Interviewer: The target is the UPF0282 protein Pars_1056 from Pyrobaculum arsenaticum: MEILPVGEESLGVRSMCLYVETRDVRILFDAGVSLAPRRFGLPPHPRELERARSVRGEIVRLAQQADIITVSHYHRDHFTPWYPSVYMATDGETYKKVYGGKKVLMKSPADLNWSQRRRHYGLAKALQEAGAKAVYADGGEWRIGGTVIRASPPLWHGPAGSKTGRVIAFAVSDGEERLVFVPDVEGPVEPEPVAFLEEVKPTVVVVGGPPTYLGWELERALQRLTEIIDIGPHTLVLAHHLLRDLAWREKIEAVLQRAEKRGVRVATYAGLLGRKDELLEAMRRDLYAAEPAAAQPAEEGIDEGD

The starting nanobody, numbered sequentially rather than by an antibody scheme, is: QVQLVESGGALVQPGGSLRLSCAASGFTFSEYAMRWYRQAPGKEREWVAGISSGGSYTSYEDSVKGRFTISRDDARNTVYLQMNSLKPEDTAVYYCAAYTYDSSGSTYDYWGQGTQVTVSS

Here is the predicted structure of the unmutated complex.
């Protein structure tokens, strides 16, 4: 199994895009990238815009090699939109290059809030226009040669009842490695994501970590991360929300110490690539303070969201 | 009272080197990004180089990349500009500035009085 990180906050953008290749199948998880329209009262810095364009180029390149593309949920950083966007680095043709002729495993529209239902409707039409073969994946299983792909039932995006809604996770087994992609569970905080992981018994876990930058209590998330470490994967990838905070390592130090004692490697996407973390959104004030930026094109409100 | 005091400006031949210093007092230096600007006679003040608080990010105007290096010493409350391979077009008054953004995106800035750099044979 080959694992290629594509986009994440440690790579300078909002994303969890991951490319996984087995002997039987090539999978691009959540082909999305975005930038926060405002952080610290500031729009994206030119360095963030440049990085989003670079990551989008890589997403397009790998999507053309992929057999299967996932949509875990209907947030802007987890899919490619059908419309032009500066902050998502798209034009009106990008979605065809990403989804054209592909099998798409996507979360069903059940239990979506109004904004997510709108995005689902728009994406479903765009997939049809691109000639993609979309399938609602919730709780499903697919066998492709020696590779098994499983989708979880809907899991909470953070605490149960959260307005952010629900996501699906994906497990991929090639007989040697078992990778689980668990996006946007914000830790997790609820027990159901851990129960899914315990059932799969993964060798690699890729999880959307807690949003440490919001200053919220982390007790439940730290407990869940400890439980994930105790399952015994050889690698735990802590991704996404926690990487919007320059102080994230300090806030989860106990989890990192337990991982070390248990022989579990903890990494970011940048760490998997042998690179330093480049937390550009978390550094936005520092970028603007050091380098004056020319006026940037403001993105219209059509792209505002999660 | 906030003060930024530049020093090290001099007359130098083309191809020469200078090191500018800017000593800061009256504010928490480590919380501020530091910038160098320059103003040639009859021209607008232009940004030359910047360094983030903590020093992890540096950036340069295109015409000085590879020739100038910005650095900071937070223990001495000082920012530096090492200028190598100087050209006549680098002749200007060089200003040190301190910048920060608060949590609401409001800016706070302080400026030095400048130091003259002249590059001429």
């Amino acid at each position: 199994m080959e694992i290629l990180p594509v986009g994440e906050e440690s790579l300078g953008v909002r994303s969890m895009c991951l490319y996984v290749e087995t002997r039987d199948v090539r999978i691009l998880f959540d082909a999305g990238v975005s930038l926060a329209p405002r952080r610290f009262g500031l729009p994206p810095h030119p360095r963030e815009l440049e990085r989003a364009r670079s990551v989008r180029g890589e997403i397009v390149r790998l999507a053309q090699q992929a057999d299967i593309i996932t949509v875990s949920h209907y947030h802007r950083d987890h899919f490619t939109p059908w419309y032009p966007s500066v902050y998502m680095a798209t034009d009106g043709e990008t979605y065809k290059k990403v989804y054209g002729g592909k099998k798409v495993l996507m979360k069903s529209p059940a239990d979506l809030n109004w904004s997510q239902r709108r995005r689902h409707y728009g994406l479903a039409k765009a997939l049809q226009e691109a000639g993609a073969k979309a399938v609602y994946a919730d709780g499903g299983e697919w066998r492709i040669g020696g590779t098994v792909i499983r989708a979880s039932p809907p899991l909470w995006h953070g605490p149960a009842g959260s307005k952010t809604g629900r996501v699906i996770a994906f497990a991929v087994s090639d007989g040697e490695e078992r990778l689980v992609f668990v996006p946007d569970v914000e830790g997790p905080v609820e027990p159901e994501p851990v129960a899914f992981l315990e059932e799969v018994k993964p060798t690699v876990v890729v999880v959307g970590g807690p949003p440490t930058y919001l200053g919220w209590e982390l007790e439940r998330a730290l407990q869940r991360l400890t439980e994930i470490i105790d399952i015994g994967p050889h690698t735990l990838v802590l991704a996404h929300h926690l990487l919007r905070d320059l102080a994230w390592r300090e806030k989860i130090e106990a989890v990192l110490q337990r991982a070390e004692k248990r022989g579990v490697r903890v990494a970011t996407y940048a760490g998997l690539l042998g690179r330093k973390d480049e937390l550009l959104e978390a550094m936005r004030r520092d970028l603007y303070a050091a380098e004056p930026a020319a006026a940037q094109p403001a993105e219209e409100g059509i792209d505002e969201g999660d | 009272q906030v003060q930024l005091v530049e020093s090290g400006g001099a007359l130098v031949q083309p191809g020469g080197s200078l090191r500018l210093s800017c000593a800061a007092s009256g504010f928490t230096f480590s919380e501020y990004a530091m910038r160098w600007y320059r103003q040639a006679p009859g021209k607008e003040r232009e940004w030359v180089a910047g360094i983030s608080s903590g020093g992890s990010y540096t950036s340069y105007e295109d015409s000085v990349k590879g020739r100038f290096t910005i650095s900071r010493d937070d223990a001495r409350n000082t920012v530096y500009l090492q200028m190598n391979s100087l050209k006549p077009e680098d002749t200007a008054v060089y200003y040190c500035a301190a910048y920060t953004y608060d949590s609401s995106g409001s800016t706070y800035d302080y400026w030095g009085q400048g130091t003259q750099v002249t590059v001429s044979s």

Designer: All structures and changes in binding here are computed predictions, not laboratory measurements.

Interviewer: The first candidate has tryptophan in place of Tyr101, in the binder's CDR3. What does the tyrosine touch, and what happens?

Designer: It rests against the target's Leu42, Arg285, Tyr288 and Ala289. The edit is predicted to destabilize the complex, so the starting design remains the current lead. With tryptophan, the binder cannot be placed reliably. Perhaps the larger ring fits poorly among those residues.

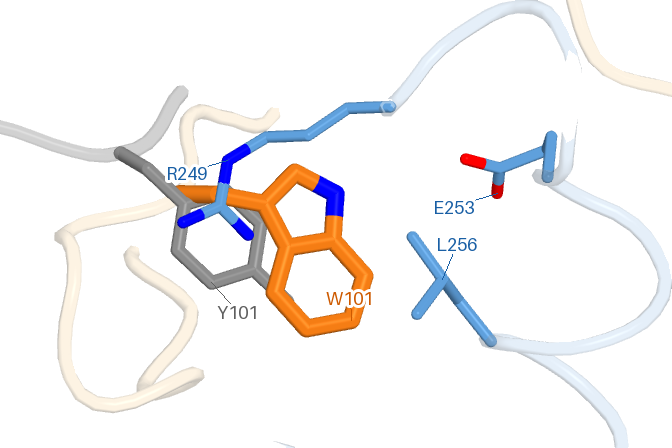
Tryptophan in place of binder Tyr101, with the old side chain gray, the new one orange, and target residues Arg249, Glu253 and Leu256 blue. Each close-up shows one of several predicted models, with close polar atoms joined by dashes; a bond that most other predictions lack is treated as absent in the text.

Interviewer: What about tyrosine in place of Thr107, also in CDR3?

Designer: That threonine has no lasting contact with the target. Predicted affinity is much higher, and this candidate becomes the current lead. Tyr107 makes no steady contact either, but the binder's Gly105 gains a backbone-to-backbone hydrogen bond with the target's Phe40. The ring may act indirectly, favoring a loop shape that brings the backbones together.

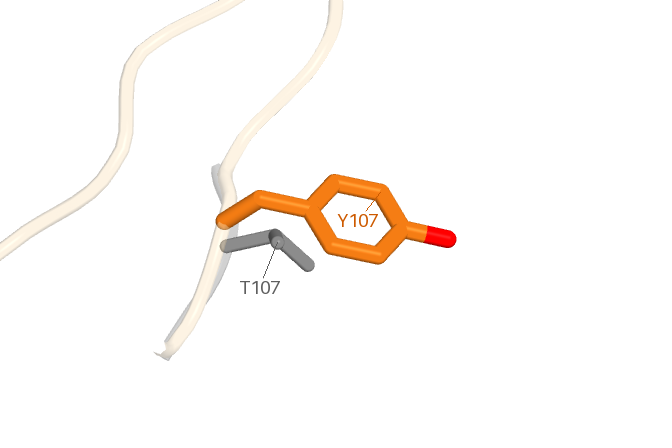
Tyrosine in place of binder Thr107.

Interviewer: And arginine in place of Thr100, in the same loop?

Designer: Thr100 has no regular partner on the target. The edit is predicted to be neutral and is not kept. Arginine finds no partner either. Elsewhere, the binder's Tyr57 trades packing against the target's Arg47 for a hydrogen bond to it, while the binder's Lys65 brings a like charge near that arginine. These shifts may offset each other.

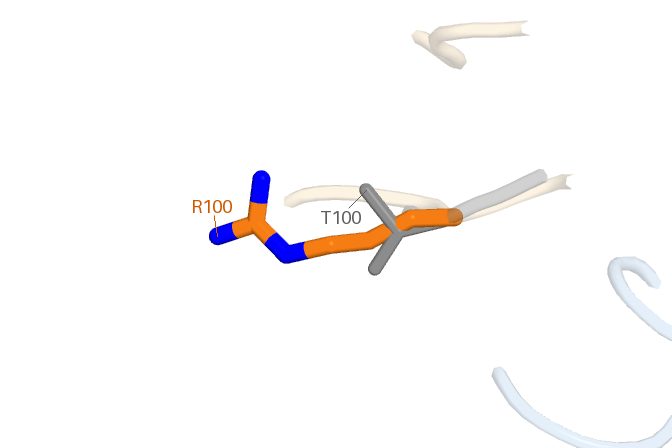
Arginine in place of binder Thr100.

Interviewer: Suppose the binder has threonine in place of Ser56, glutamate in place of Thr100 and threonine in place of Tyr107.

Designer: Ser56, in CDR2, grazes the target's Met283, and the other two lack steady contacts. The combination is predicted to be strongly deleterious and is dropped. No dependable binding arrangement emerges. Undoing the helpful Tyr107 is a plausible cause, but the three effects cannot be separated.

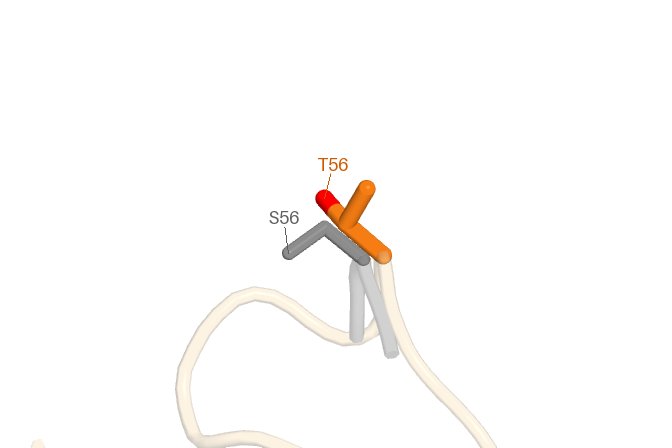
Threonine in place of binder Ser56.

Interviewer: How does serine in place of Ala33 fare, in CDR1?

Designer: The alanine nestles against Ala289 and Ala290 in a target helix. Predicted affinity is lower, so alanine stays. Serine touches the same residues. The binder's Tyr57 and Ser59 gain hydrogen bonds to the target's Arg47, although Tyr57 stops packing against it and the binder's Lys65 comes close. A hydroxyl probably suits this small nonpolar patch poorly, since burying it means giving up water.

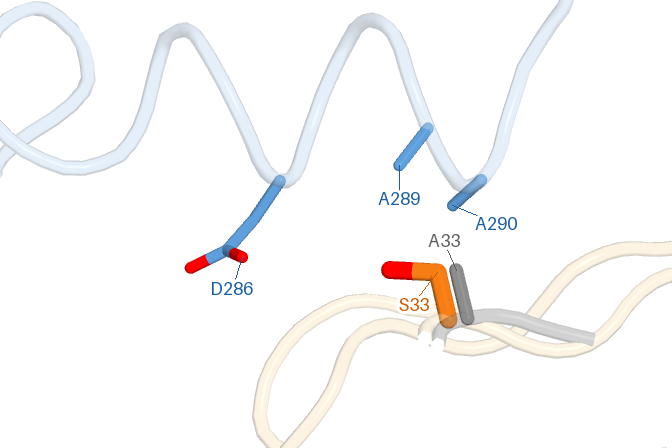
Serine in place of binder Ala33, with target residues Asp286, Ala289 and Ala290.

Interviewer: What does valine in place of the binder's Thr100 do?

Designer: Thr100 still has no steady target contact. Valine is predicted to destabilize the complex greatly, and the current lead stands. The binder's placement becomes uncertain. Valine only swaps a hydroxyl for a methyl, and arginine is tolerated without that hydroxyl, so the contacts leave this unexplained.

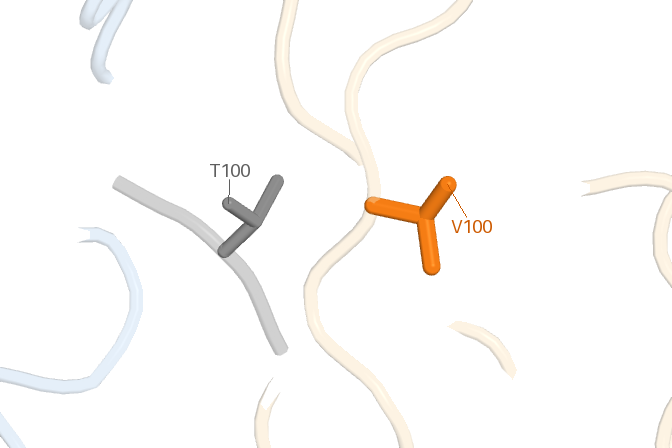
Valine in place of binder Thr100.

Interviewer: Take arginine in place of Ser53 and serine in place of Gly54, both in CDR2, with tyrosine in place of Thr100.

Designer: In the current lead, none of them consistently touches the target. Together the edits are predicted to be beneficial, and all are carried forward. Arg53 forms a salt bridge with the target's Asp286, though it also lies near the target's positive Arg285. The binder's Tyr57 gains a hydrogen bond to the target's Arg47, while Ser54 and Tyr100 find no steady partners. The salt bridge is an appealing explanation, but no candidate isolates it.

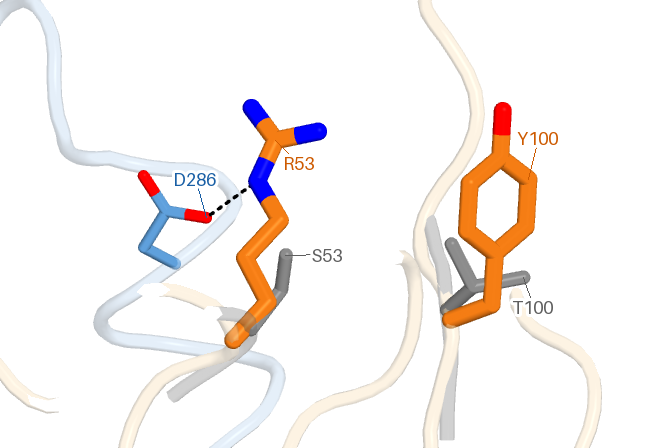
Arginine in place of binder Ser53 and tyrosine in place of Thr100, with target residue Asp286.

Interviewer: What if the binder takes glycine in place of Ser54 and glutamate in place of Ser103?

Designer: Ser54 has no steady contact, and Ser103, in CDR3, brushes the target's Phe40, Gly41 and Arg285. Predicted affinity is slightly higher, making this the current lead. The restored Gly54 has no partner, and Glu103 keeps the same light contacts, but the backbone of the binder's Tyr101 gains a hydrogen bond to Arg285. A negative charge near that arginine may help, though either edit could be responsible.

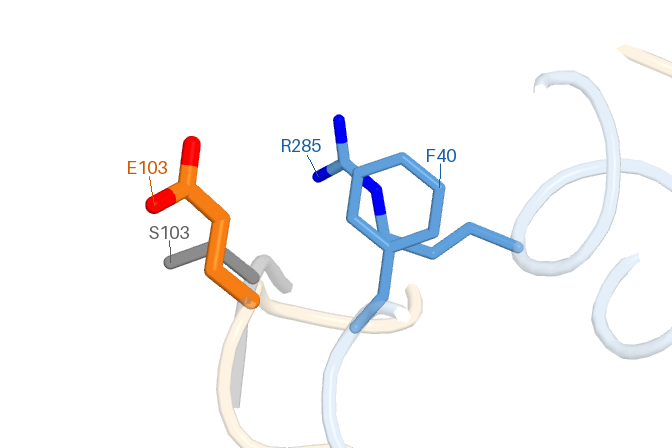
Glutamate in place of binder Ser103, with target residues Phe40 and Arg285.

Interviewer: How about threonine in place of both Ala33 and Ser106 in the binder?

Designer: Ala33 sits against the target's Ala289 and Ala290, while Ser106, in CDR3, has no lasting contact. Predicted affinity is far lower, and neither edit is kept. Thr33 still meets both alanines, and Thr106 gains no partner. However, the binder's Arg35 and Tyr99 lose their packing against the target's Ala290 and Ala289 respectively, and the Tyr101 backbone bond disappears. The binder's Ser52 and Tyr57 pick up contacts with the target's Asp286 and Met283. A branched residue at 33 may crowd the helix, consistent with serine's poor showing, but Thr106 could contribute.

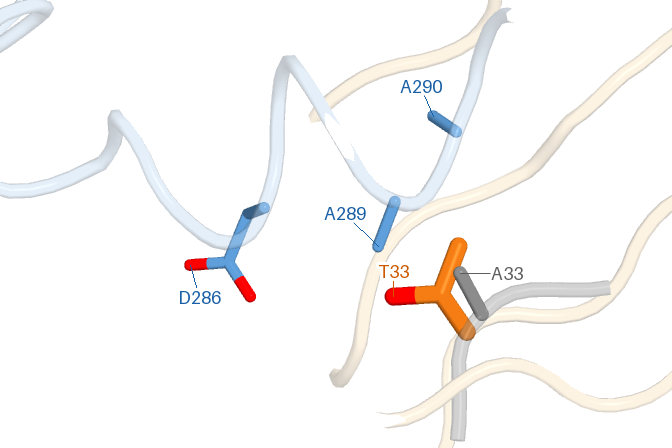
Threonine in place of binder Ala33, with target residues Asp286, Ala289 and Ala290.

Interviewer: Within CDR3, what comes of tryptophan in place of Tyr100, threonine in place of Ser106 and phenylalanine in place of Tyr108?

Designer: Tyr100 now just reaches the target's Arg285, and the others have no steady contacts. This set is predicted to be deleterious and is left behind. The new residues touch much as the old ones do. The binder's Ser59 gains a hydrogen bond to the target's Arg47, its Lys65 moves away from that arginine, and its Glu103 settles against the target's Phe40. But the target's Ala290 loses packing from the binder's Arg35 and a backbone hydrogen bond from its Trp47. That looser hold on the helix may explain the result.

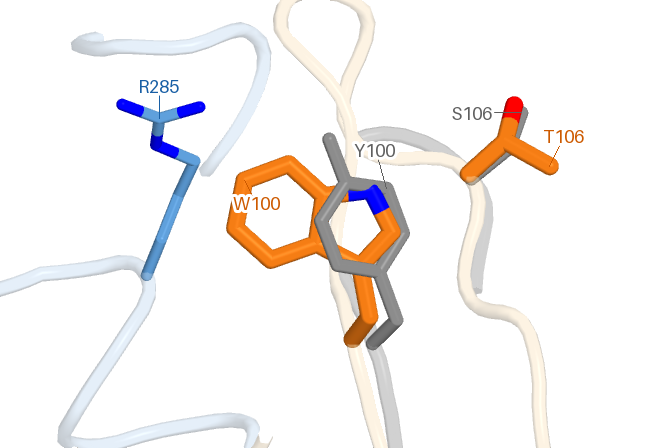
Tryptophan in place of binder Tyr100 and threonine in place of Ser106, with target residue Arg285.

Interviewer: And phenylalanine in place of the binder's Tyr108 alone?

Designer: Tyr108 has no consistent target partner. Predicted affinity is about the same, so tyrosine stays. Phenylalanine also lacks a partner. The hydrogen bonds from binder Tyr57 to target Arg47 and from binder Tyr101 to target Arg285 disappear, as does binder Lys65's approach to Arg47. This suggests that the previous candidate's setback involves Trp100, Thr106 or the combination.

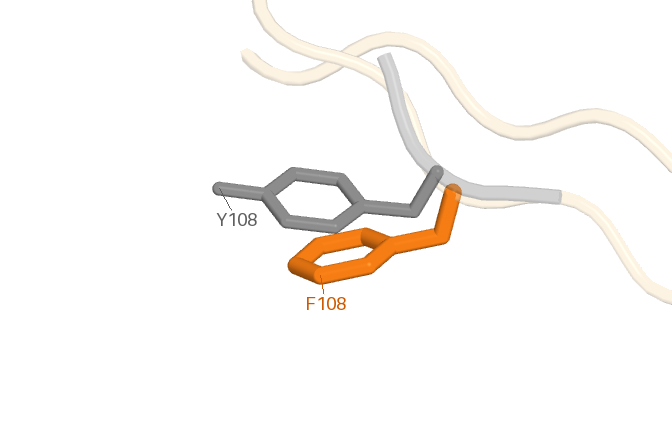
Phenylalanine in place of binder Tyr108.

Interviewer: What happens with glutamate in place of Ser104, in CDR3?

Designer: The serine skims the target's Phe40 and Gly41. The edit is predicted to be neutral, leaving the current lead unchanged. Glu104 touches them just as lightly. Its neighbor Glu103 leans more closely on the target's Phe40 and Arg285, while the Tyr101 backbone bond is lost. The added charge seems to have nothing to pair with.

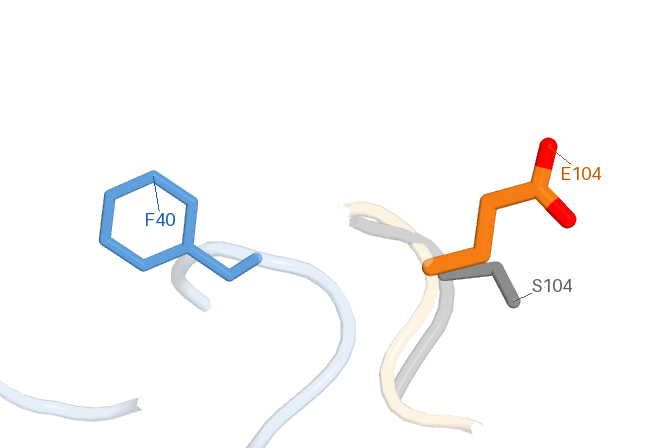
Glutamate in place of binder Ser104, with target residue Phe40.

Interviewer: Consider threonine in place of Ser56, alanine in place of Glu61, arginine in place of Lys65 and lysine in place of Ser106, all in the binder.

Designer: Ser56 grazes the target's Met283, and the framework's Lys65 lies near the target's Arg47. Glu61, also in the framework, and Ser106 have no steady contacts. The set is predicted to stabilize the complex slightly and becomes the current lead. Thr56 still grazes Met283, and the other three make no lasting contact. Arg65 remains positive but is not held near Arg47, so reduced repulsion may help, although no single edit can be credited.

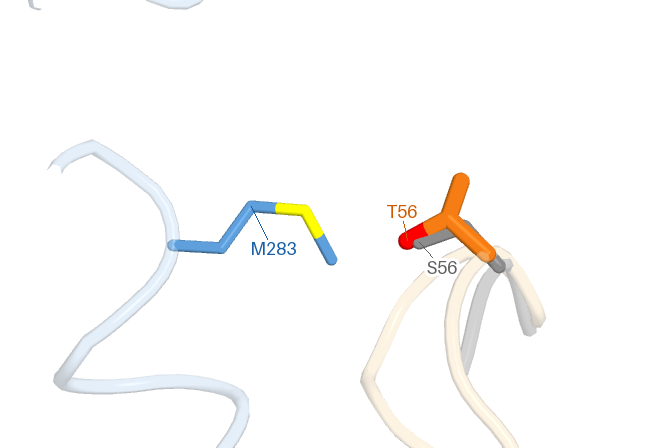
Threonine in place of binder Ser56, with target residue Met283.

Interviewer: What about valine in place of the binder's Thr56?

Designer: Threonine lightly touches the target's Met283. Predicted affinity is essentially unchanged, and the edit is not adopted. Valine makes fuller contact with the methionine, as suits a nonpolar side chain, but that contact apparently adds little.

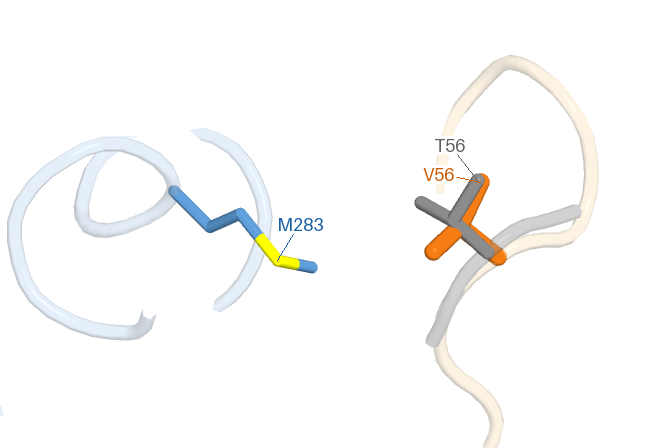
Valine in place of binder Thr56, with target residue Met283.

Interviewer: And leucine in place of that same Thr56?

Designer: The starting point is again a glancing contact with the target's Met283. Leucine is predicted to be neutral, so threonine stays. It only brushes Met283, and the binder's Tyr57 loses its hydrogen bond to the target's Arg47. Position 56 looks like a tolerant edge of the interface.

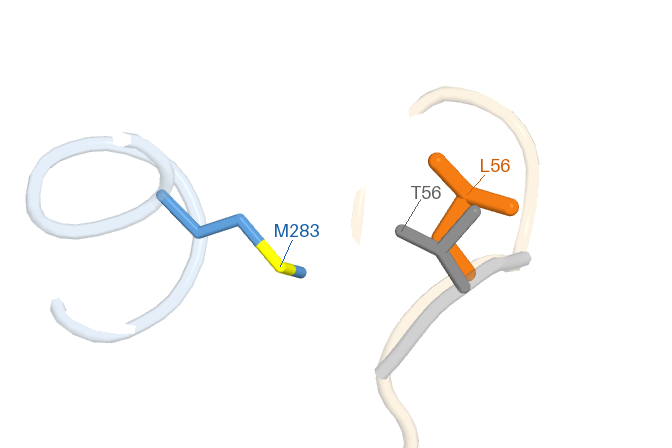
Leucine in place of binder Thr56, with target residue Met283.

Interviewer: Which design comes out best overall?

Designer: The current lead, which differs from the start by Arg53, Thr56, Ala61, Arg65, Tyr100, Glu103, Lys106 and Tyr107. Its predicted affinity is far higher, and its interface is modelled with confidence: QVQLVESGGALVQPGGSLRLSCAASGFTFSEYAMRWYRQAPGKEREWVAGISRGGTYTSYADSVRGRFTISRDDARNTVYLQMNSLKPEDTAVYYCAAYYYDESGKYYDYWGQGTQVTVSS

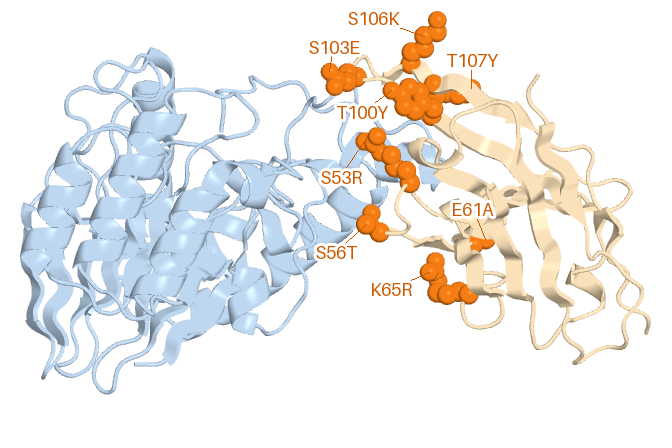
The whole final complex, with the target pale blue, the binder pale orange and side chains that differ from the start as orange spheres.

Interviewer: So what does this target want from a binder?

Designer: The predictions favor a close fit along the target's Arg285 to Pro292. On the binder, that means a small, nonpolar Ala33 against the helix's alanines, Arg35 and Trp47 donating hydrogen bonds to the target backbone, and tyrosine rings at 57, 99 and 101 for packing. The binder's Tyr57 and Ser59 also hydrogen-bond to the target's Glu291.

They favor Tyr107 too, probably because it helps the binder's Gly105 meet the backbone of the target's Phe40. Complementary charges, binder Arg53 by target Asp286 and binder Glu103 near target Arg285, appear in improved candidates, though only alongside other edits.

They argue against serine and probably threonine at binder position 33, tryptophan at 101 and valine at 100. Extra hydrophobicity at 56 or negative charge at 104 brings no predicted gain. CDR3 positions without steady target contacts still deserve care, since edits there can shift predicted affinity greatly in either direction.